# Shaping a nanobody against an ArsR family regulator

The target is a bacterial transcriptional regulator of the ArsR family, possibly just one domain of the full protein.

Target sequence: MRQLVRTTKAIADESRIRILGALRSRELCVCQLIELLGLAPSTVSKHLSILKNARLVNSRKQGRWMYYRLAGEDAPEAIKTALAWVLSSLADKHRTVEDEQRLIEILKIDPEILCSRQAQTDRCEARV

Starting nanobody: EVQLLESGGGLVQPGGSLRLSCAASGRVSGIYLGAWFRQAPGKERELVSEITRRGRTTYADSVKGRFTISRDNSKNTLYLQMNSLKPEDTAVYYCNAILLTRRFAGLYWGQGTLVTVSS

Predicted complex (target, then binder):
């Protein structure tokens, strides 16, 4: 019961749904998600924490950067179903197409440059 | 009990070709969204290609013109035809799909198949 409530609460937010959609194509760091969403760094970091606590995303450290990805095959069946529902609901939606196009441009930018431009950010690093 | 099973990986010389297959097992009525990912040593896992239920395909820039994703809906199977292979294509390739069952949909991953491109 508690995990079900945590999962449904985590999905009940437009920004978090957009994050899940964006992570479909590849792992992303916080700076890339900040650029995509246009939200404050602390807000995006909070969104990622909520998604991780709900087991919808995983993170890994690569160098000084923290990358996020959708939960993998070791996820509980309920999480696999939740992700399938979100991703299928987003398929071909106008917002999803816009986010995909924006993400293509964002991925051309060096993450260090993005993080530097966003100033005071520690979002791409583990345990900053 | 739904599973994705990849096959077709192996060792191939540069310029060669391989065809990867990914069969869905269990009580699956269809593939809503199918994809191939790859992960080279020391690199992040990346989307290689994706195909929607209606047949829209996308490709990473690094593989456009060389790789072709397809599916056989009667067999619930995804394919990745890889031509003109380069050493940079060396990676573990993962099948990923949203599979439809009678009751639900779910997002599933295969265990991966290794592709090595070397002389």
């Amino acid at each position: 019961m508690r995990q079900l409530v945590r999962t449904t609460k985590a999905i009940a937010d437009e920004s978090r749904i957009r994050i899940l959609g964006a992570l479909r194509s590849r792992e992303l760091c916080v700076c890339q998600l900040i650029e995509l969403l246009g939200l404050a760094p602390s807000t995006v970091s909070k969104h990622l924490s909520i998604l991780k606590n709900a087991r919808l995303v995983n993170s890994r450290k690569q160098g000084r950067w923290m990358y996020y990805r959708l939960a993998g095959e070791d996820a509980p069946e309920a999480i696999k179903t939740a992700l399938a529902w979100v991703l299928s609901s987003l398929a071909d939606k106008h917002r999803t197409v816009e986010d995909e196009q924006r993400l293509i441009e964002i991925l051309k930018i060096d993450p260090e440059i993005l993080c530097s431009r966003q100033a005071q950010t520690d979002r791409c690093e583990a345990r900053v | 009990e739904v599973q994705l099973l990849e096959s077709g990986g192996g060792l191939v010389q540069p310029g060669g070709s391989l065809r990867l297959s990914c069969a869905a097992s269990g009580r699956v009525s269809g593939i809503y969204l199918g994809a191939w990912f790859r992960q080279a040593p020391g690199k992040e896992r990346e989307l290689v290609s994706e195909i929607t239920r209606r047949g829209r395909t996308t490709y990473a820039d690094s593989v456009k013109g060389r790789f072709t994703i397809s599916r056989d809906n009667s067999k619930n199977t995804l394919y990745l035809q890889m031509n003109s292979l380069k050493p940079e294509d060396t990676a573990v390739y993962y099948c990923n799909a949203i599979l439809l069952t009678r009751r639900f949909a779910g997002l599933y991953w295969g265990q991966g198949t290794l592709v090595t491109v070397s002389s």

Both chains are numbered sequentially, so nanobody positions follow no antibody numbering scheme.

The site combines helices and loops. Nanobody CDR3 lies along the target helix bearing E77, K80, L83, A84 and L87, while framework and CDR2 residues meet target R24, S25, R26 and D92. All structures and effects on binding described here are computed, and none has been measured.

Each variant is compared with the template, the best design so far. Changes always refer to the nanobody.

## Variant 1: Y32F + N96H + F104W

In CDR1, Y32 rests against target S88. In CDR3, N96 hydrogen-bonds to target R24 and F104 grazes target T81.

Predicted affinity decreases, and the starting design remains the template. No reliable binding arrangement emerges. Histidine may fit poorly beside R24, but the three changes cannot be separated.

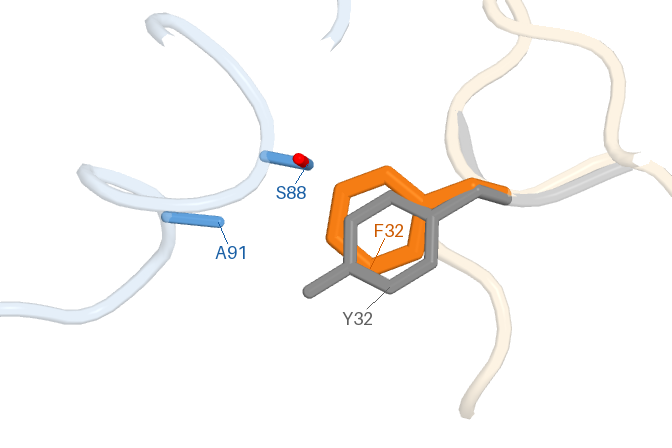
Y32F near target S88 and A91, overlaid on the template, with the old side chain gray, the new one orange and target residues blue. In every panel, a dashed line is a polar contact in that particular model; the text counts only contacts that most of the models share.

## Variant 2: Y32I

This change replaces only the CDR1 tyrosine that lies against target S88.

Predicted affinity is essentially unchanged, so the template stays. I32 only brushes S88. Nanobody E44 gains a salt bridge to target R60 and nanobody T52 meets target D92, while nanobody Y108 leaves target K80. The aromatic ring appears dispensable.

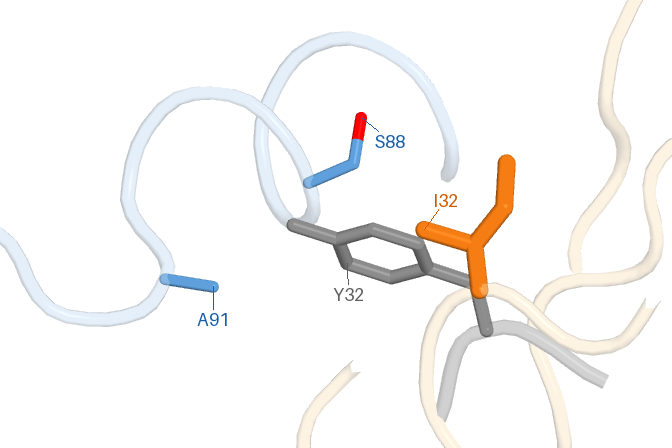
Y32I with target S88 and A91.

## Variant 3: R56Y + F104M + L107F

R56 in CDR2 forms a salt bridge with target D92, and F104 skims target T81. Nanobody L107 sits against target L83, A84 and L87 and shares a backbone hydrogen bond with target K80.

The variant comes out behind in the prediction and is dropped. Its placement is uncertain. Losing the charge pair or crowding the helix with phenylalanine could each contribute.

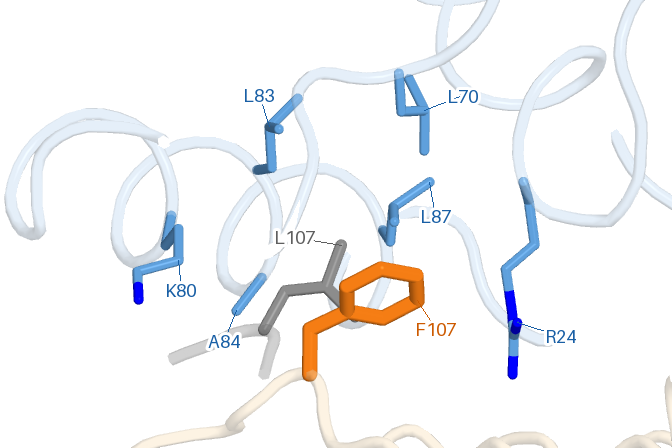
L107F among target R24, L70, K80, L83, A84 and L87.

## Variant 4: F104Y + G106D + Y108V

All three positions are in CDR3. F104 lightly touches target T81, and G106 lightly touches target K80, T81 and A84. Y108 hydrogen-bonds to target E77 and leans on K80.

The predicted effect is negative, leaving the template as it is. The complex cannot be modelled with confidence. Valine cannot make the tyrosine's side-chain hydrogen bond, and aspartate may be costly to bury against the helix.

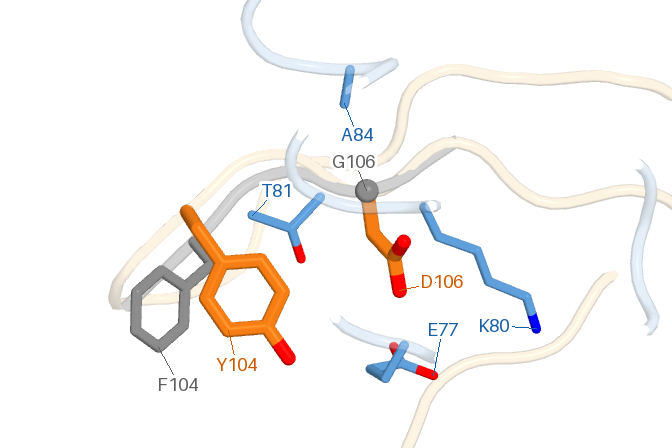
F104Y and G106D, overlaid on the template, with target E77, K80, T81 and A84.

## Variant 5: R54D + G106W

R54 in CDR2 has no consistent contact with the target. G106, lacking a side chain, only skirts target K80, T81 and A84.

Predicted affinity increases greatly, and both changes enter the template. W106 spreads over target A71, G72, E73, K80 and L83 and hydrogen-bonds to E73, whereas D54 makes no lasting contact.

The nanobody also shifts. Its L33 and E50 reach target A91, and its E44 meets target L107. Its L47 leaves target S25, and its own L107 loses the backbone bond to K80. The indole probably drives the gain by covering surface that glycine cannot reach, although a charge effect from R54D remains possible.

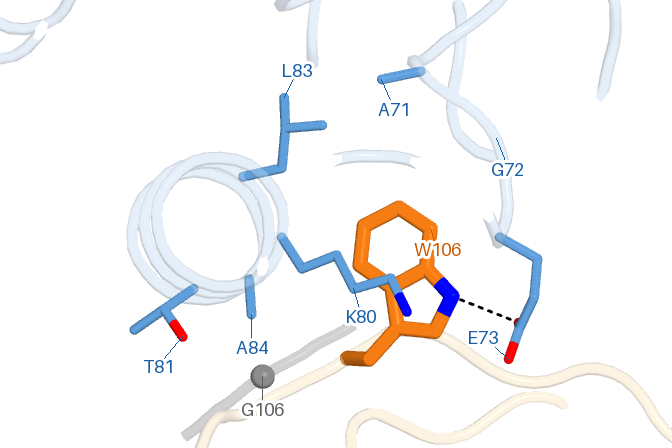
G106W with target A71, G72, E73, K80, T81, L83 and A84.

## Variant 6: F104L

In the current template, F104 lies against target E77 and K80.

The change is predicted to impair binding and is not kept. L104 touches the same residues, and nanobody E46 gains contact with target I104. However, nanobody R103 loses its packing against E77, and nanobody A105 loses its backbone hydrogen bond to target T81. A ring at 104 may help hold these neighbors in position.

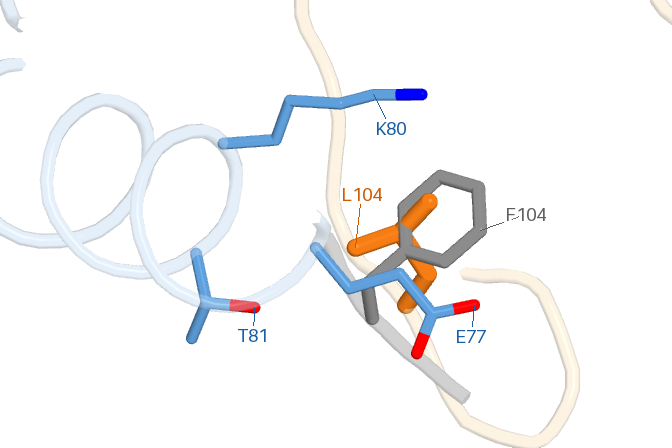
F104L with target E77, K80 and T81.

## Variant 7: L33E + N96T + F104R

L33 in CDR1 contacts target A91, N96 hydrogen-bonds to target R24, and F104 covers target E77 and K80.

Predicted affinity decreases sharply, so the template holds. No dependable complex is obtained. Two nonpolar contact residues become charged, and threonine may be too short to reach R24. Any of these could be responsible.

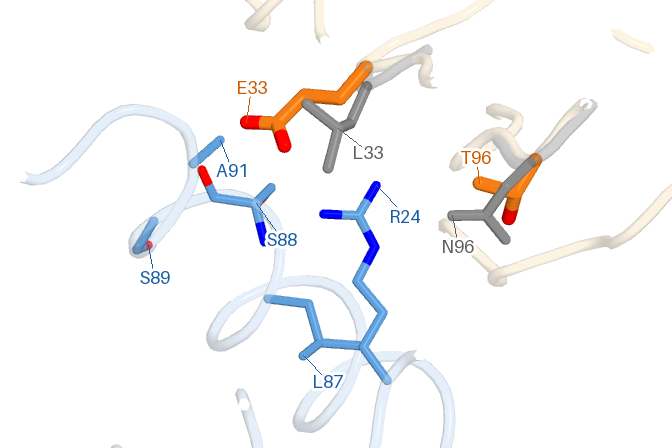
L33E and N96T, overlaid on the template, with target R24, L87, S88, S89 and A91.

## Variant 8: I98G

I98 in CDR3 nestles against target A84, L87 and S88.

The predicted effect is strongly negative, and isoleucine stays. The nanobody no longer settles into a clear position. Glycine probably leaves a gap over this largely nonpolar helix face, and it may also loosen the base of CDR3.

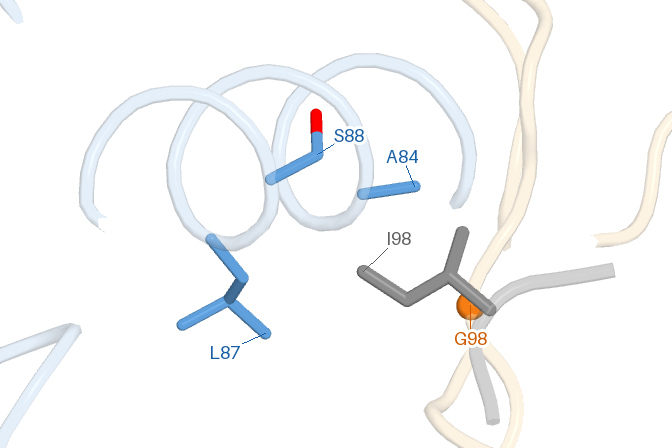
I98G, overlaid on the template, with target A84, L87 and S88.

## Variant 9: N96Q + F104Y + L107I

N96 hydrogen-bonds to target R24, and F104 rests on target E77 and K80. Nanobody L107 now has only glancing contact with target R24 and L87.

This combination is predicted to improve binding and becomes the template. Q96 keeps a hydrogen bond to R24, adds one to its backbone and packs against it. Y104 and I107 retain their predecessors' contacts. Nanobody E50 gains a hydrogen bond to the backbone of target D92, while nanobody F37 leaves R24.

Glutamine's longer reach is a plausible explanation, but none of these changes is tested alone.

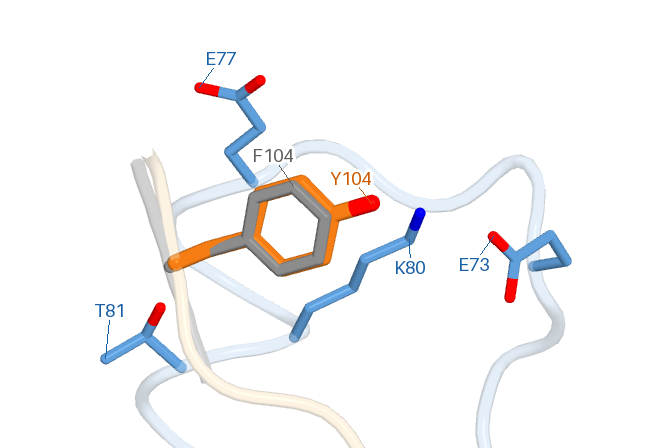
F104Y with target E73, E77, K80 and T81.

## Variant 10: T52H + A105W

T52 in CDR2 brushes target A91 and D92. The backbone of A105 hydrogen-bonds to target T81.

The variant comes out far behind in the prediction and is set aside. The nanobody binds in a different modelled arrangement, with H52 making no consistent contact. W105 lies against target L70, K80, L83, A84 and L87 and hydrogen-bonds to the backbones of target S25 and A71. Its bulk may be incompatible with the earlier fit, so extensive contacts at one residue need not help the whole interface.

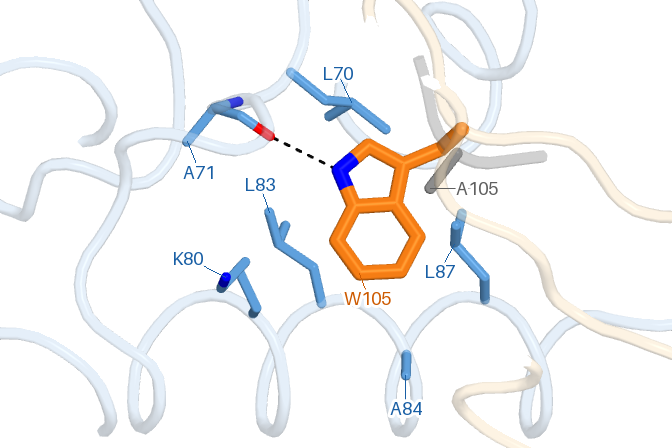
A105W with target L70, A71, K80, L83, A84 and L87, the template overlaid on the variant.

## Variant 11: T52S + A105P + Y108K

T52 again starts at the edge of target A91 and D92, and A105 is bonded through its backbone to target T81. Y108 by now only grazes target E73.

Predicted affinity decreases greatly, and the template is retained. The binding geometry is unresolved. Proline restricts the backbone and lacks an amide hydrogen, which could disturb the bond to T81, though the other changes may contribute.

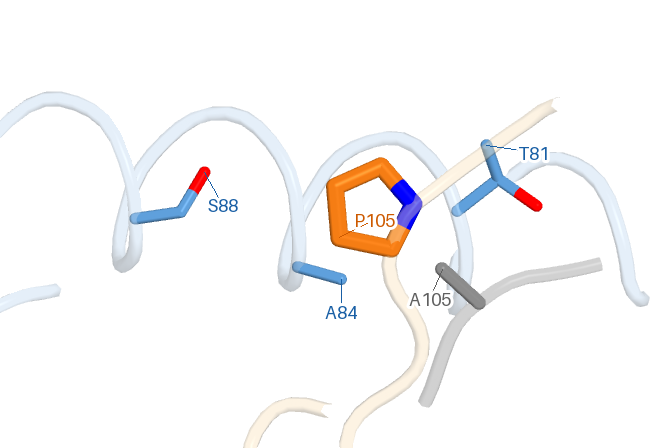
A105P with target T81, A84 and S88.

## Variant 12: W106S + I107L

W106 covers target A71, K80 and L83 and hydrogen-bonds to target E73. I107 lightly touches target R24 and L87.

The pair is predicted to impair binding severely and is discarded. No convincing placement results. Losing the indole is the likelier cause, since earlier templates accommodate leucine at 107.

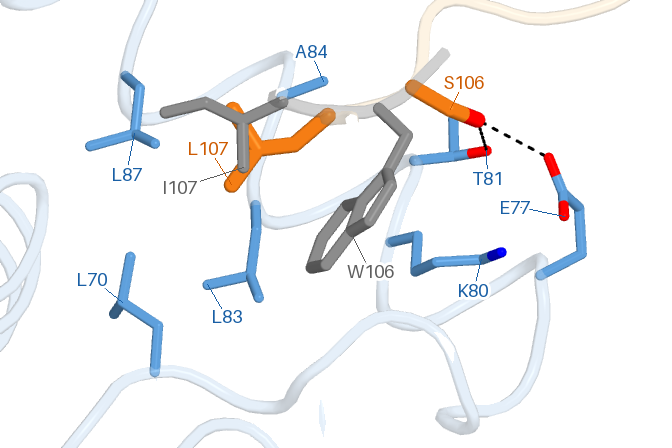
W106S and I107L with target L70, E77, K80, T81, L83, A84 and L87.

## Variant 13: Y32I

The change from variant 2 returns in a template where Y32 has no stable contact with the target.

The predicted effect is positive, and I32 joins the template. It makes only faint contact with target S88, which hardly explains the gain. A change that is neutral in one background can evidently matter in another.

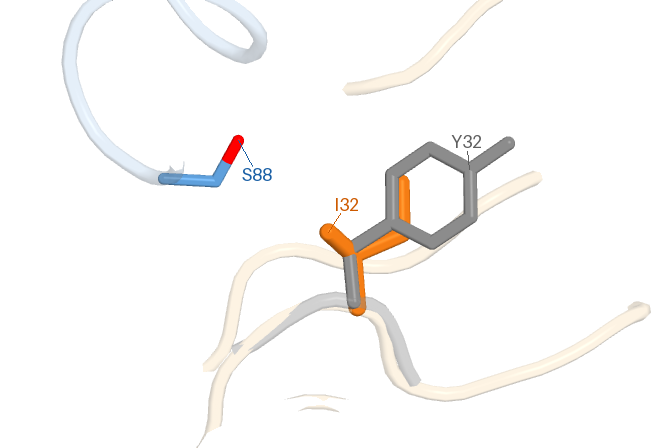
Y32I with target S88.

## Variant 14: W106A

In this template, W106 lies across target A71, G72, K80 and L83.

Predicted affinity decreases, so tryptophan stays. A106 reaches only K80. Nanobody F37 regains target R24, nanobody I107 settles against target L87, and nanobody A105 gains a backbone-to-backbone bond with target T81, but these apparently fail to compensate. This single change supports a contribution from the indole itself.

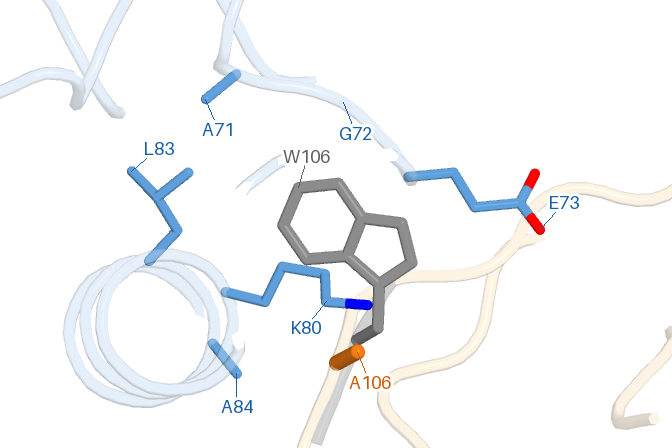
W106A with target A71, G72, E73, K80, L83 and A84.

## Variant 15: I107T

Nanobody I107 makes only slight contact with target R24 and L87.

The variant falls far behind in the prediction, and the template stands. T107 still brushes L87, but neighboring W106 loses target A71 and L83. Threonine is branched like isoleucine, yet smaller and polar. Position 107 may therefore provide nonpolar support that keeps the tryptophan seated.

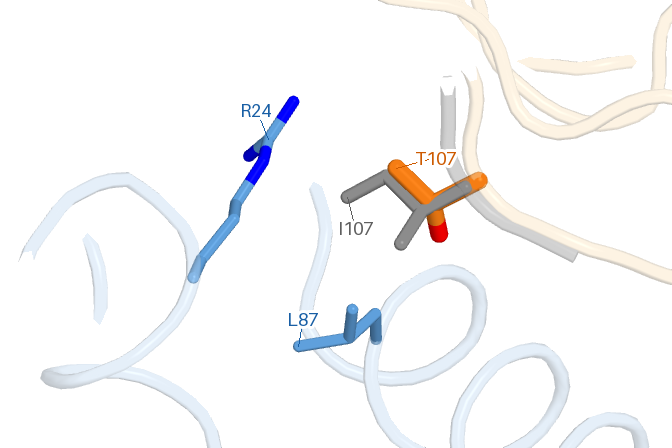
I107T with target R24 and L87.

## Variant 16: E50L + Y104W + W106R

E50 in CDR2 forms a salt bridge with target R24, touches target A91 and hydrogen-bonds to the backbone of target D92. Y104 rests on target E77 and K80, and W106 on target A71, G72, K80 and L83.

The predicted effect is strongly negative, and none of the changes is kept. The model gives no trustworthy complex. Leucine cannot make the polar interactions of glutamate, and arginine brings positive charge near K80, but the individual costs are unknown.

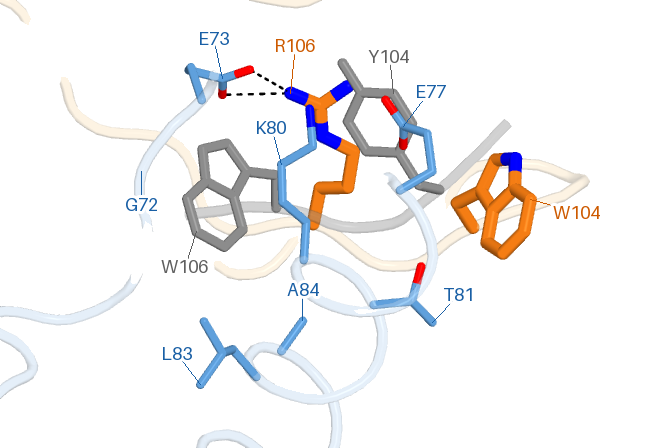
W106R and Y104W with target G72, E73, E77, K80, T81, L83 and A84.

## What this target wants from a binder

The best design is variant 13, carrying Y32I + R54D + N96Q + F104Y + G106W + L107I. Its predicted binding is far better than that of the starting nanobody, and its modelled interface is moderately confident.

Final nanobody: EVQLLESGGGLVQPGGSLRLSCAASGRVSGIILGAWFRQAPGKERELVSEITRDGRTTYADSVKGRFTISRDNSKNTLYLQMNSLKPEDTAVYYCQAILLTRRYAWIYWGQGTLVTVSS

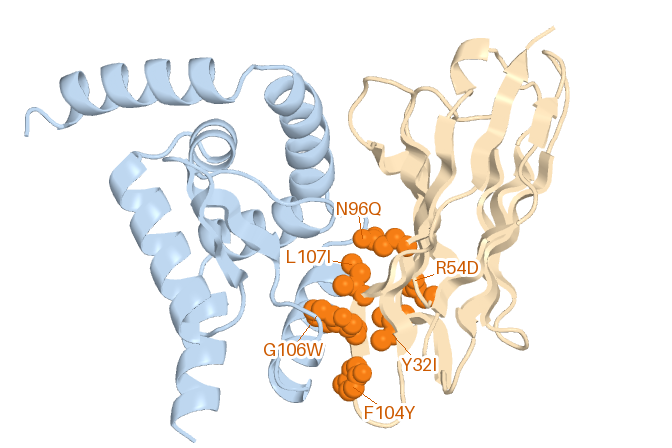
The final complex, with the target pale blue, the nanobody pale orange and side chains that differ from the start as orange spheres.

The predictions favor a CDR3 that covers the target helix and adjoining loop with nonpolar and aromatic side chains. Single changes support I98 against target A84, L87 and S88, W106 across target A71, G72, K80 and L83, and nonpolar I107 beside the tryptophan. They also favor a ring over leucine at 104, facing target E77 and K80, and isoleucine at 32 in the later template.

Polar partners surround this core, although their roles are not tested singly. Nanobody E50 and Q96 engage target R24, nanobody R56 pairs with target D92, and nanobody R103 pairs with target E77. Nanobody A105 bonds through its backbone to target T81, and nanobody L33 covers target S88 and A91.

The predictions argue against stripping the side chain from 98 or 106 and against threonine at 107. With less certainty, because the evidence comes from combinations, they also disfavor tryptophan or proline at 105, charge at 33, 104 or 106, and removal of the salt bridges at 50 and 56.